Client: The target is an Ig-like domain-containing protein from Acropora: MEKTITKLCLMLAMLYLVRMADAMTIESKVHGFTQPVITYFGLHNATGIAFIGSNISLTCTMENTIVGSFLKSGSPVAENERVTYLFQGSGNELYGNLEISQVKKDDSGVYTCVAYKAGIVVTREFVLKAVPYPSDVSSQSNNNTRSLE

The starting minibinder is: DLSPEEDIYLFLDNMEALGARATDRELAAAFAILKTAFAQFAPADPDLGRRIVRYLSAQLPHFDPERRPAVRDLIERQRRDLQ

The two are predicted to dock like this:
Amino acid sequence: MEKTITKLCLMLAMLYLVRMADAMTIESKVHGFTQPVITYFGLHNATGIAFIGSNISLTCTMENTIVGSFLKSGSPVAENERVTYLFQGSGNELYGNLEISQVKKDDSGVYTCVAYKAGIVVTREFVLKAVPYPSDVSSQSNNNTRSLE
Amino acid sequence: DLSPEEDIYLFLDNMEALGARATDRELAAAFAILKTAFAQFAPADPDLGRRIVRYLSAQLPHFDPERRPAVRDLIERQRRDLQ
Repeated sequence: MEKTITKLCLMLAMLYLVRMADAMTIESKVHGFTQPVITYFGLHNATGIAFIGSNISLTCTMENTIVGSFLKSGSPVAENERVTYLFQGSGNELYGNLEISQVKKDDSGVYTCVAYKAGIVVTREFVLKAVPYPSDVSSQSNNNTRSLE
Repeated sequence: DLSPEEDIYLFLDNMEALGARATDRELAAAFAILKTAFAQFAPADPDLGRRIVRYLSAQLPHFDPERRPAVRDLIERQRRDLQ
């Protein structure tokens, strides 16, 4: 009973710290806690560009995270036949892959990777631009353009 | 140390205590976290799944009206999965 009440008080204090860190840079006053870290979020080739009609994967790499998720334009990503995601963990690492097949212009926007553990939420944004292939200009270069991923 | 399931229970307690003071960004992040947590933990812990559904249902009116049908459909699928 006493341990449960103390634990709850600690968790409420941790949520307050998470809110402060989410609004500002993470502060040193969370010393002694291993907090989630997002080390990468974006396309495999580190660009912000995807060609319309291509298949892409946004990769989010995280440490010290129990749950990850994805937002688009501030809302949870809606999965369907073209858009799916999963998270896989190994030891202290968590990997998220957001797969988008047959990229459309409307897939452009701000994507957010969300990492959570122990009352701490960390986010990282990635801006995706879906652009047409330059195939309207020439069929002589379409092979190289279509293999881009 | 907390198990991942215990961590999510406490996350829910904290979000409920935050209540109406949650910003739109915080609520969206919480929804995203709990959607993934449901898929990961609810099969082995249906009580946690029910807690998640209860919280998300209570927060549904605070979402952008144009997103509410999709969020409601997700919650309804989660309820069916708990059957």

Consultant: All structures and binding outcomes here are computed predictions, not laboratory measurements.

Client: Round one is N14M. The binder's Asn14, on helix 1, rests against the target's Leu12. How does methionine fare?

Consultant: It is predicted to weaken binding sharply, so the starting design remains the template, the best version so far and the base for the next swap. No reliable bound arrangement emerges. Methionine might seem a natural partner for leucine, and the contacts don't explain the loss.

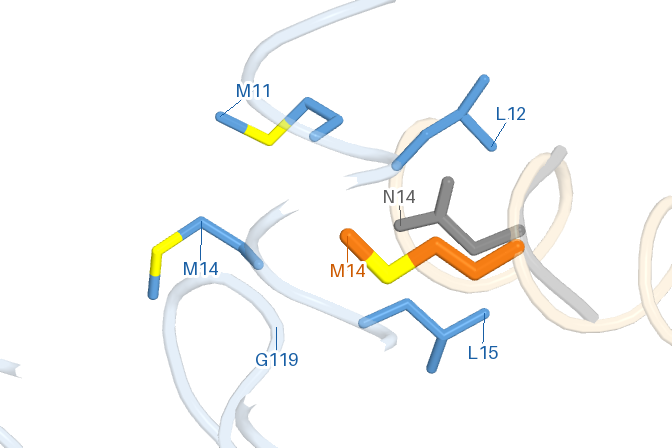
N14M is laid onto the template's pose near the target's Met11, Leu12 and Leu15, with the old side chain gray, the new one orange and target residues blue. Throughout, dashed lines are the polar contacts of just the one model drawn; the discussion ignores those that don't recur across predictions.

Client: Round two is A32F, on helix 2. Ala32 touches the target's Leu71 and Pro76, and its backbone hydrogen-bonds to Ser69.

Consultant: This swap is predicted to destabilize the complex severely and is dropped. The binder can't be placed with confidence. Where its backbone comes so close to the target, there is probably room for a methyl group but not a ring.

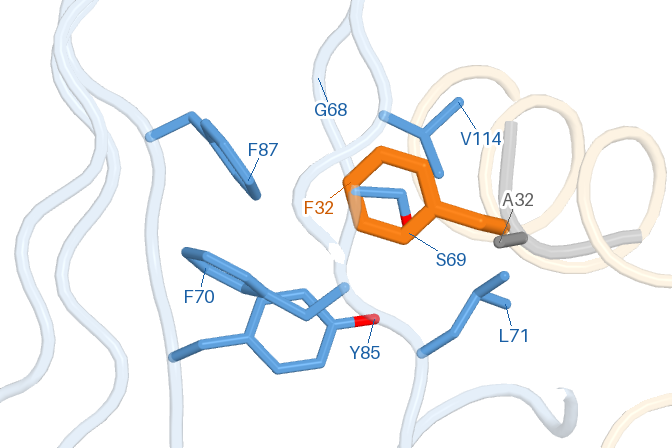
A32F is overlaid on the template's pose beside the target's Ser69, Leu71 and Phe87.

Client: What about E26Y in round three? Glu26, on helix 2, has no lasting contact with the target.

Consultant: Much weaker binding is predicted, and the template stands. The variant has no dependable pose, and direct contacts offer no explanation. Glutamate may help through its charge or by favoring the helix.

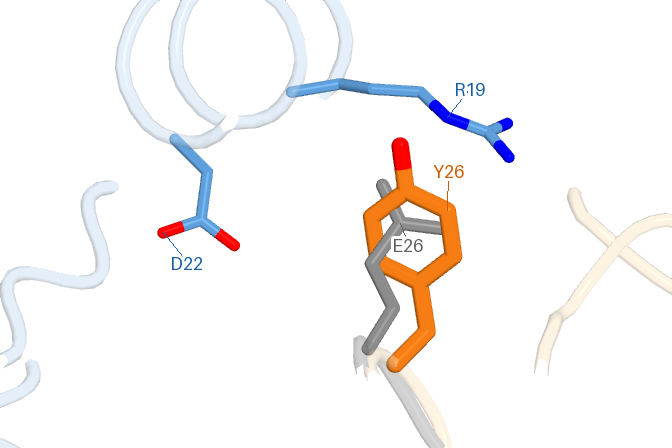
E26Y is superimposed on the template's pose near the target's Arg19 and Asp22.

Client: Round four is F11I. Phe11, on helix 1, lies against the target's Tyr116.

Consultant: Isoleucine is predicted to weaken binding greatly, so it isn't kept. No clear binding mode remains. It is hydrophobic too, but its shorter, branched shape probably can't replace a flat ring against Tyr116.

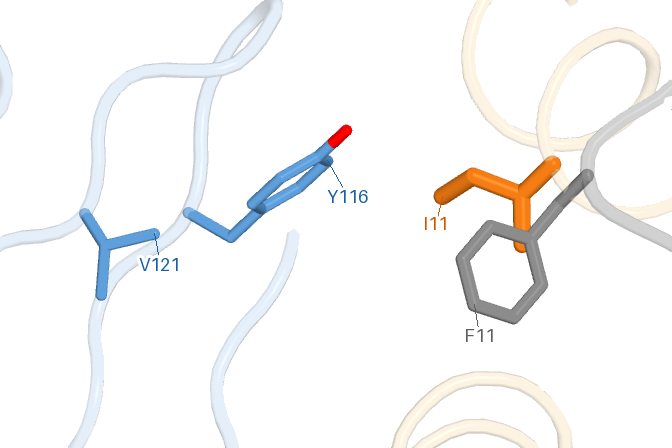
F11I is shown with the target's Tyr116 and Val121.

Client: Round five tries F11Y, at the same contact with the target's Tyr116.

Consultant: That is predicted to strengthen binding greatly, and the variant becomes the template. Tyr11 still leans on Tyr116. It presumably preserves the aromatic fit while adding a polar edge, though no new hydrogen bond appears to account for the gain.

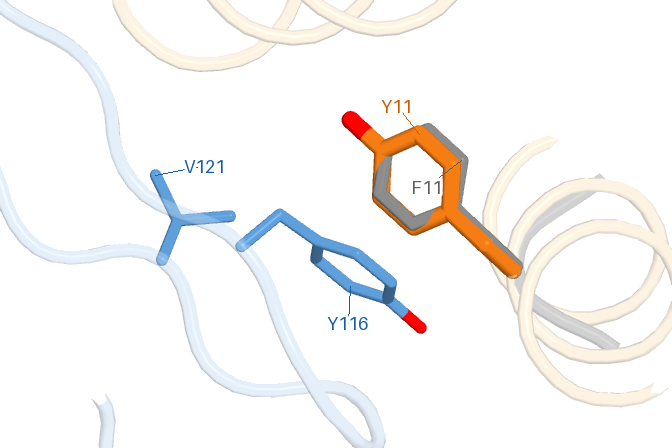
F11Y appears beside the target's Tyr116 and Val121.

Client: Round six is D1E+D7S. Asp1, at the binder's tip, has no regular partner. Asp7, on helix 1, touches the target's Ile66 and Tyr116, and hydrogen-bonds to Tyr116 and the backbone of Ala118.

Consultant: Together they are predicted to destabilize the complex badly, and neither is retained. There is no trustworthy pose. I suspect serine is too short to maintain Asp7's hydrogen bonds, but this round can't separate the two swaps.

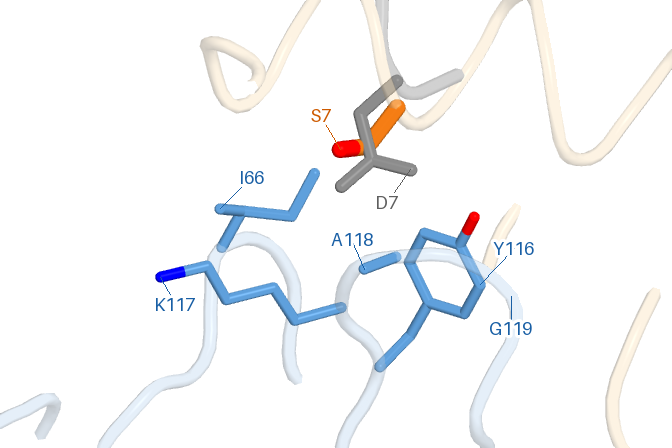
D7S is laid onto the template's pose among the target's Ile66, Tyr116 and Ala118.

Client: And T36N in round seven? Thr36, on helix 2, sits against the target's Val67 and Gly68, with hydrogen bonds to Ser69 and the Gly68 backbone.

Consultant: Binding is predicted to weaken substantially, so threonine stays. The binder's placement becomes uncertain. Asparagine can also form hydrogen bonds, but this strand likely suits threonine's compact pairing of a hydroxyl for bonding and a methyl for packing.

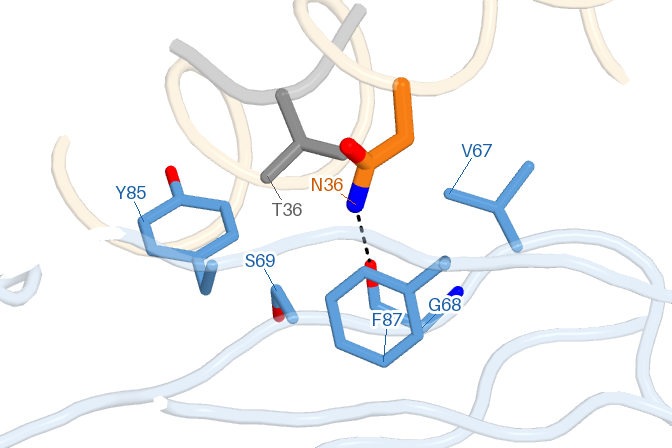
T36N is shown against the target's Val67, Gly68 and Ser69.

Client: Round eight is Y11R, replacing the ring that meets the target's Tyr116.

Consultant: The prediction is a far less stable complex, and the template keeps Tyr11. No convincing pose is found. Arginine can stack on aromatic rings, but this result and the isoleucine one suggest that the position needs a ring of its own.

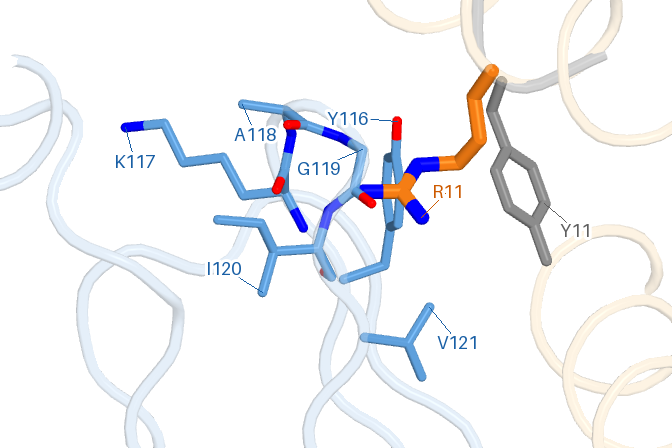
Y11R is overlaid on the template's pose near the target's Tyr116, Lys117 and Val121.

Client: Round nine is P4A. Pro4, early in helix 1, touches the target's Ile66.

Consultant: It is predicted to weaken binding markedly and is set aside. Ala4 still reaches Ile66, so the contact alone doesn't explain it. Proline's rigid ring may shape the start of the helix or cover Ile66 more fully.

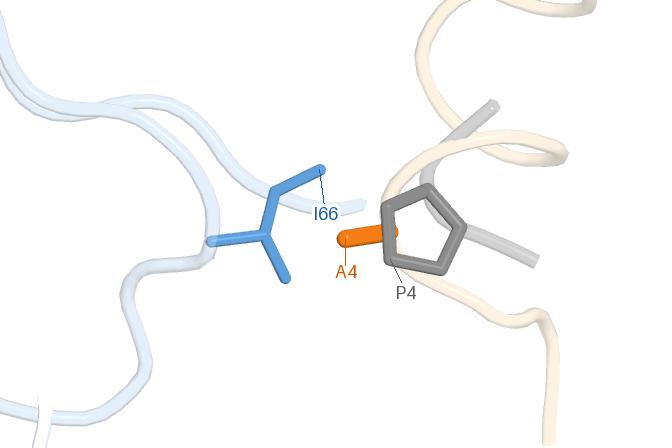
P4A is shown next to the target's Ile66.

Client: Round ten combines Y11F+A29I. Tyr11 rests on the target's Tyr116, while Ala29, on helix 2, only grazes Val114 and Val121.

Consultant: The pair is predicted to strengthen binding and gives the new template. Phe11 keeps the Tyr116 contact, and Ile29 lightly brushes the target's Met24, Leu71, Val114, Val121 and Thr123. Meanwhile, the binder's Pro4 loses touch with Ile66, and its Ile33 with Val67.

Because position 11 is back to phenylalanine, this design differs from the start only by A29I, which therefore earns the credit for the gain over the start. The larger side chain probably fills a mostly hydrophobic space that alanine leaves open. Tyr11 together with Ile29 is untested.

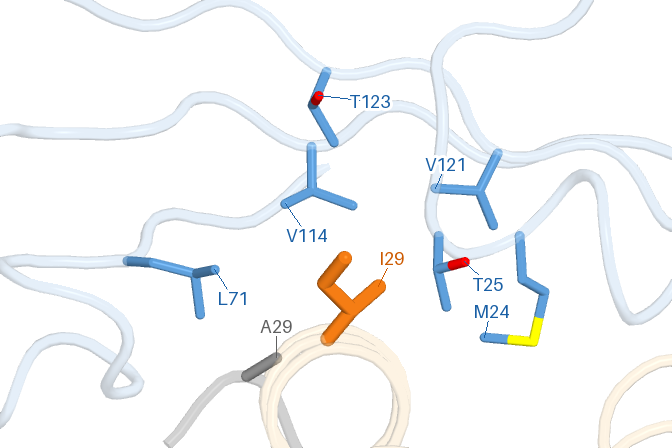
A29I is shown among the target's Met24, Leu71, Val114, Val121 and Thr123.

Client: Round eleven is A37F. Ala37, on helix 2, just reaches the target's Val67.

Consultant: Phenylalanine here is predicted to destabilize the complex considerably, so the template is unchanged. The ring settles on the target's Val67 and Tyr116, but the binder's Ile8 loses Ile66 and Tyr116, and its Lys35 loses a hydrogen bond to the Val77 backbone. The added bulk seems to pry other parts of the interface apart.

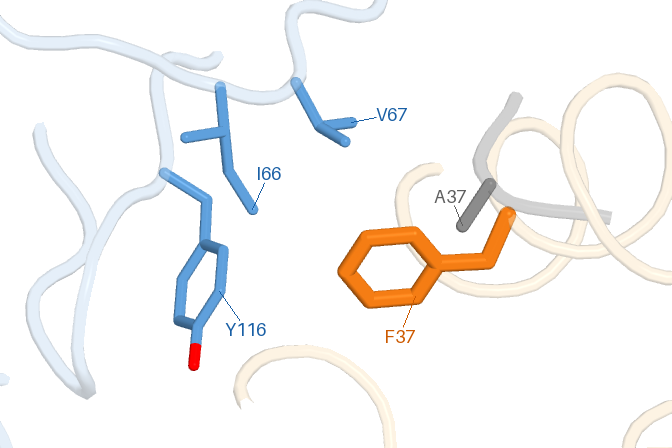
A37F appears with the target's Ile66, Val67 and Tyr116.

Client: What does I33F do in round twelve? Ile33, on helix 2, nestles against the target's Val114 and Tyr116.

Consultant: It is predicted to weaken binding drastically, and isoleucine stays. The variant has no well-defined position on the target. A rigid ring is probably too large or awkwardly shaped for the space above this strand.

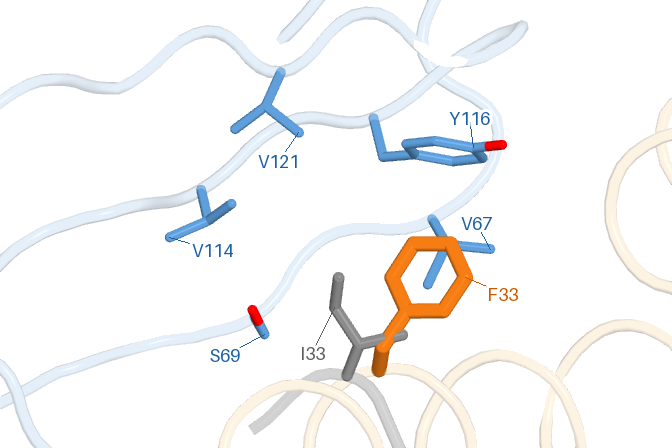
I33F is shown near the target's Val67, Val114 and Tyr116.

Client: Round thirteen is M15L. Met15, on helix 1, makes only glancing contact with the target's Met24.

Consultant: Predicted binding is essentially unchanged, so the template holds. Leu15 has no persistent partner. The binder's Pro4 and Ile33 regain Ile66 and Val67 respectively, while its Arg67, on helix 4, stops packing against Ser75. Position 15 looks peripheral enough to accept a similar side chain.

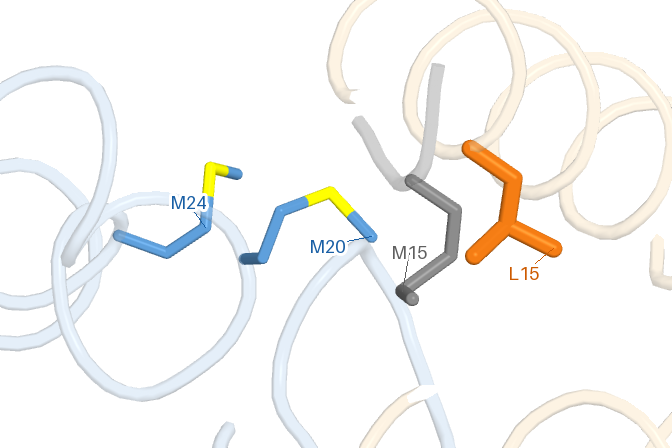
M15L is shown with the target's Met20 and Met24.

Client: Round fourteen is L10H. Leu10, on helix 1, touches Ala118 in a target loop.

Consultant: The complex is predicted to be about as stable as before, and the swap isn't adopted. His10 gives up the Ala118 contact, while the binder's Pro4 meets Ile66 again. Leucine's contact probably contributes little.

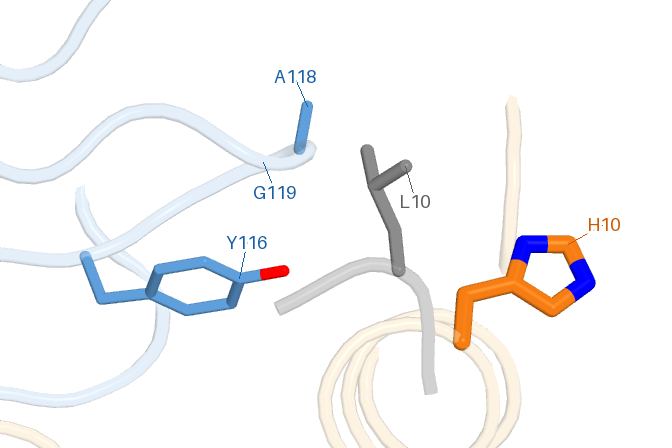
L10H appears beside the target's Tyr116, Ala118 and Gly119.

Client: How about F41Y in round fifteen? Phe41, on helix 2, lies against the target's Val67.

Consultant: It makes no appreciable difference to predicted binding, so Phe41 remains. Tyr41 only skims the target's Ile66 and Val67. The binder's Ile8 and Ile33 pick up Val67, while Ile8 loses Ile66 and Tyr116. These shifts may roughly cancel.

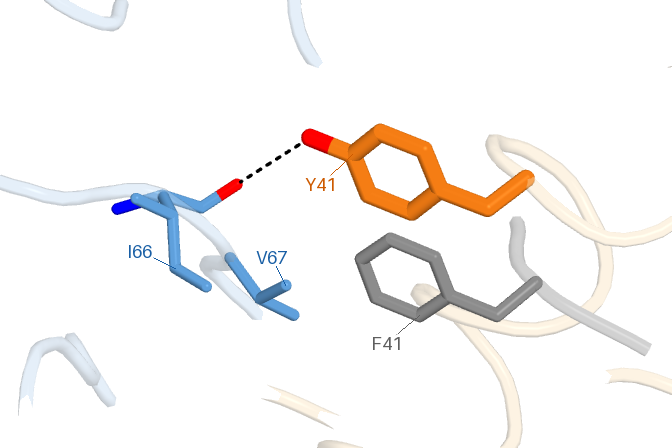
F41Y is shown by the target's Ile66 and Val67.

Client: Round sixteen is F31E. Phe31, on helix 2, rests on Pro76 in a target loop.

Consultant: Glutamate is predicted to stabilize the complex, and it joins the template. Glu31 still touches Pro76, although the binder's Arg67 loses its hydrogen bond to Ser75. No new bond explains the gain. Perhaps this site is partly exposed, so glutamate's carbon stem can cover the proline while its charge faces water.

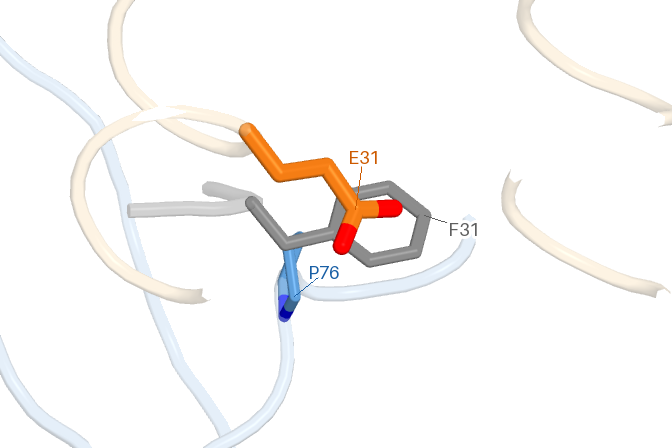
F31E is shown against the target's Pro76.

Client: Round seventeen is D7A. Asp7 now touches the target's Ile66, Tyr116 and Lys117, and hydrogen-bonds to Tyr116 and the Ala118 backbone.

Consultant: Alanine is predicted to weaken binding steeply, so Asp7 is kept. No credible pose survives. Alanine's side chain can't form hydrogen bonds, which suggests that the carboxylate anchors helix 1. That also fits the result for D1E+D7S.

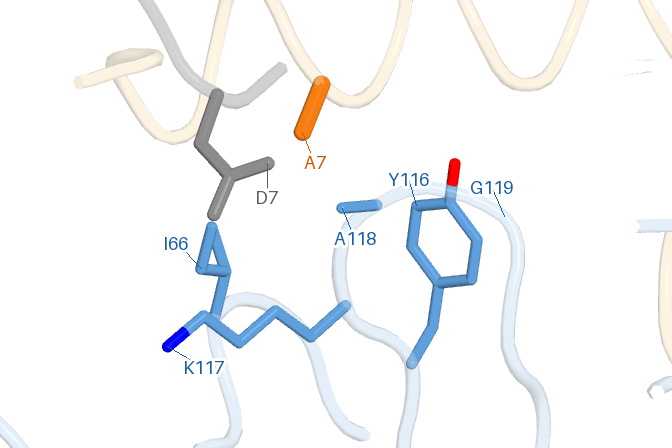
D7A appears among the target's Ile66, Tyr116, Lys117 and Ala118.

Client: Round eighteen is L10Q, again changing the leucine that touches the target's Ala118.

Consultant: Binding is predicted to stay about level, and the template keeps leucine. Gln10 finds no steady partner, and the binder's Asp7 loses its backbone hydrogen bond to Tyr116 and its contact with Lys117. As with histidine, a polar residue seems acceptable here.

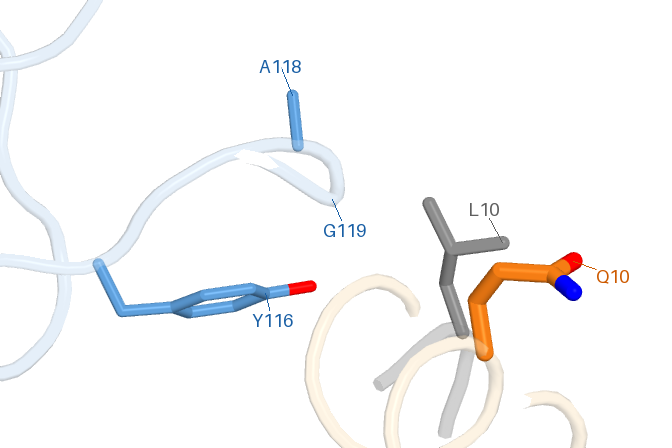
L10Q is shown near the target's Tyr116, Ala118 and Gly119.

Client: Which design comes out best overall?

Consultant: The template from round sixteen, which is the start plus A29I+F31E and is predicted to bind far more strongly than the start. Its sequence is: DLSPEEDIYLFLDNMEALGARATDRELAIAEAILKTAFAQFAPADPDLGRRIVRYLSAQLPHFDPERRPAVRDLIERQRRDLQ

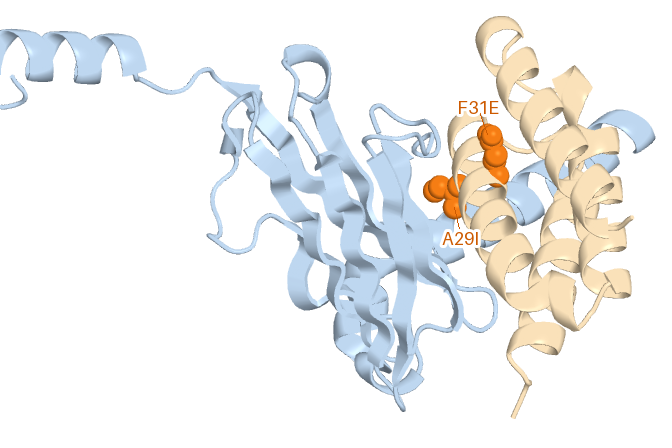
The whole complex shows the target in pale blue and the binder in pale orange, with the side chains from A29I+F31E as orange spheres.

Client: So what does this target want from a binder?

Consultant: The predictions favor two helices covering the hydrophobic strand surface around the target's Ile66, Val67, Val114, Tyr116 and Val121, held in register by hydrogen bonds. That interface is modelled with confidence in the best design.

On the binder's helix 1, they favor Asp7 for bonding to Tyr116 and the Ala118 backbone, proline at 4 against Ile66, and an aromatic ring at 11 against Tyr116. Tyrosine does much better than phenylalanine there when position 29 is alanine. Ile8 adds hydrophobic packing.

On helix 2, they favor isoleucines at 29 and 33 over the target's valines, a small residue at 32, Thr36 for bonding to Gly68 and Ser69, and glutamate over phenylalanine at 31. The binder's Lys35 also bonds to the Val77 backbone, and its Arg25 bonds to Thr123 and forms a salt bridge with Glu125, though no swap tests either residue.

Binder positions 10, 15 and 41 tolerate the swaps tried. The predictions argue against phenylalanine's bulk at 32, 33 or 37, removing the ring at 11, and disturbing Asp7 or Thr36. They also favor keeping Asn14 and Glu26 over the more hydrophobic replacements tried, even though neither makes a steady contact in the best design.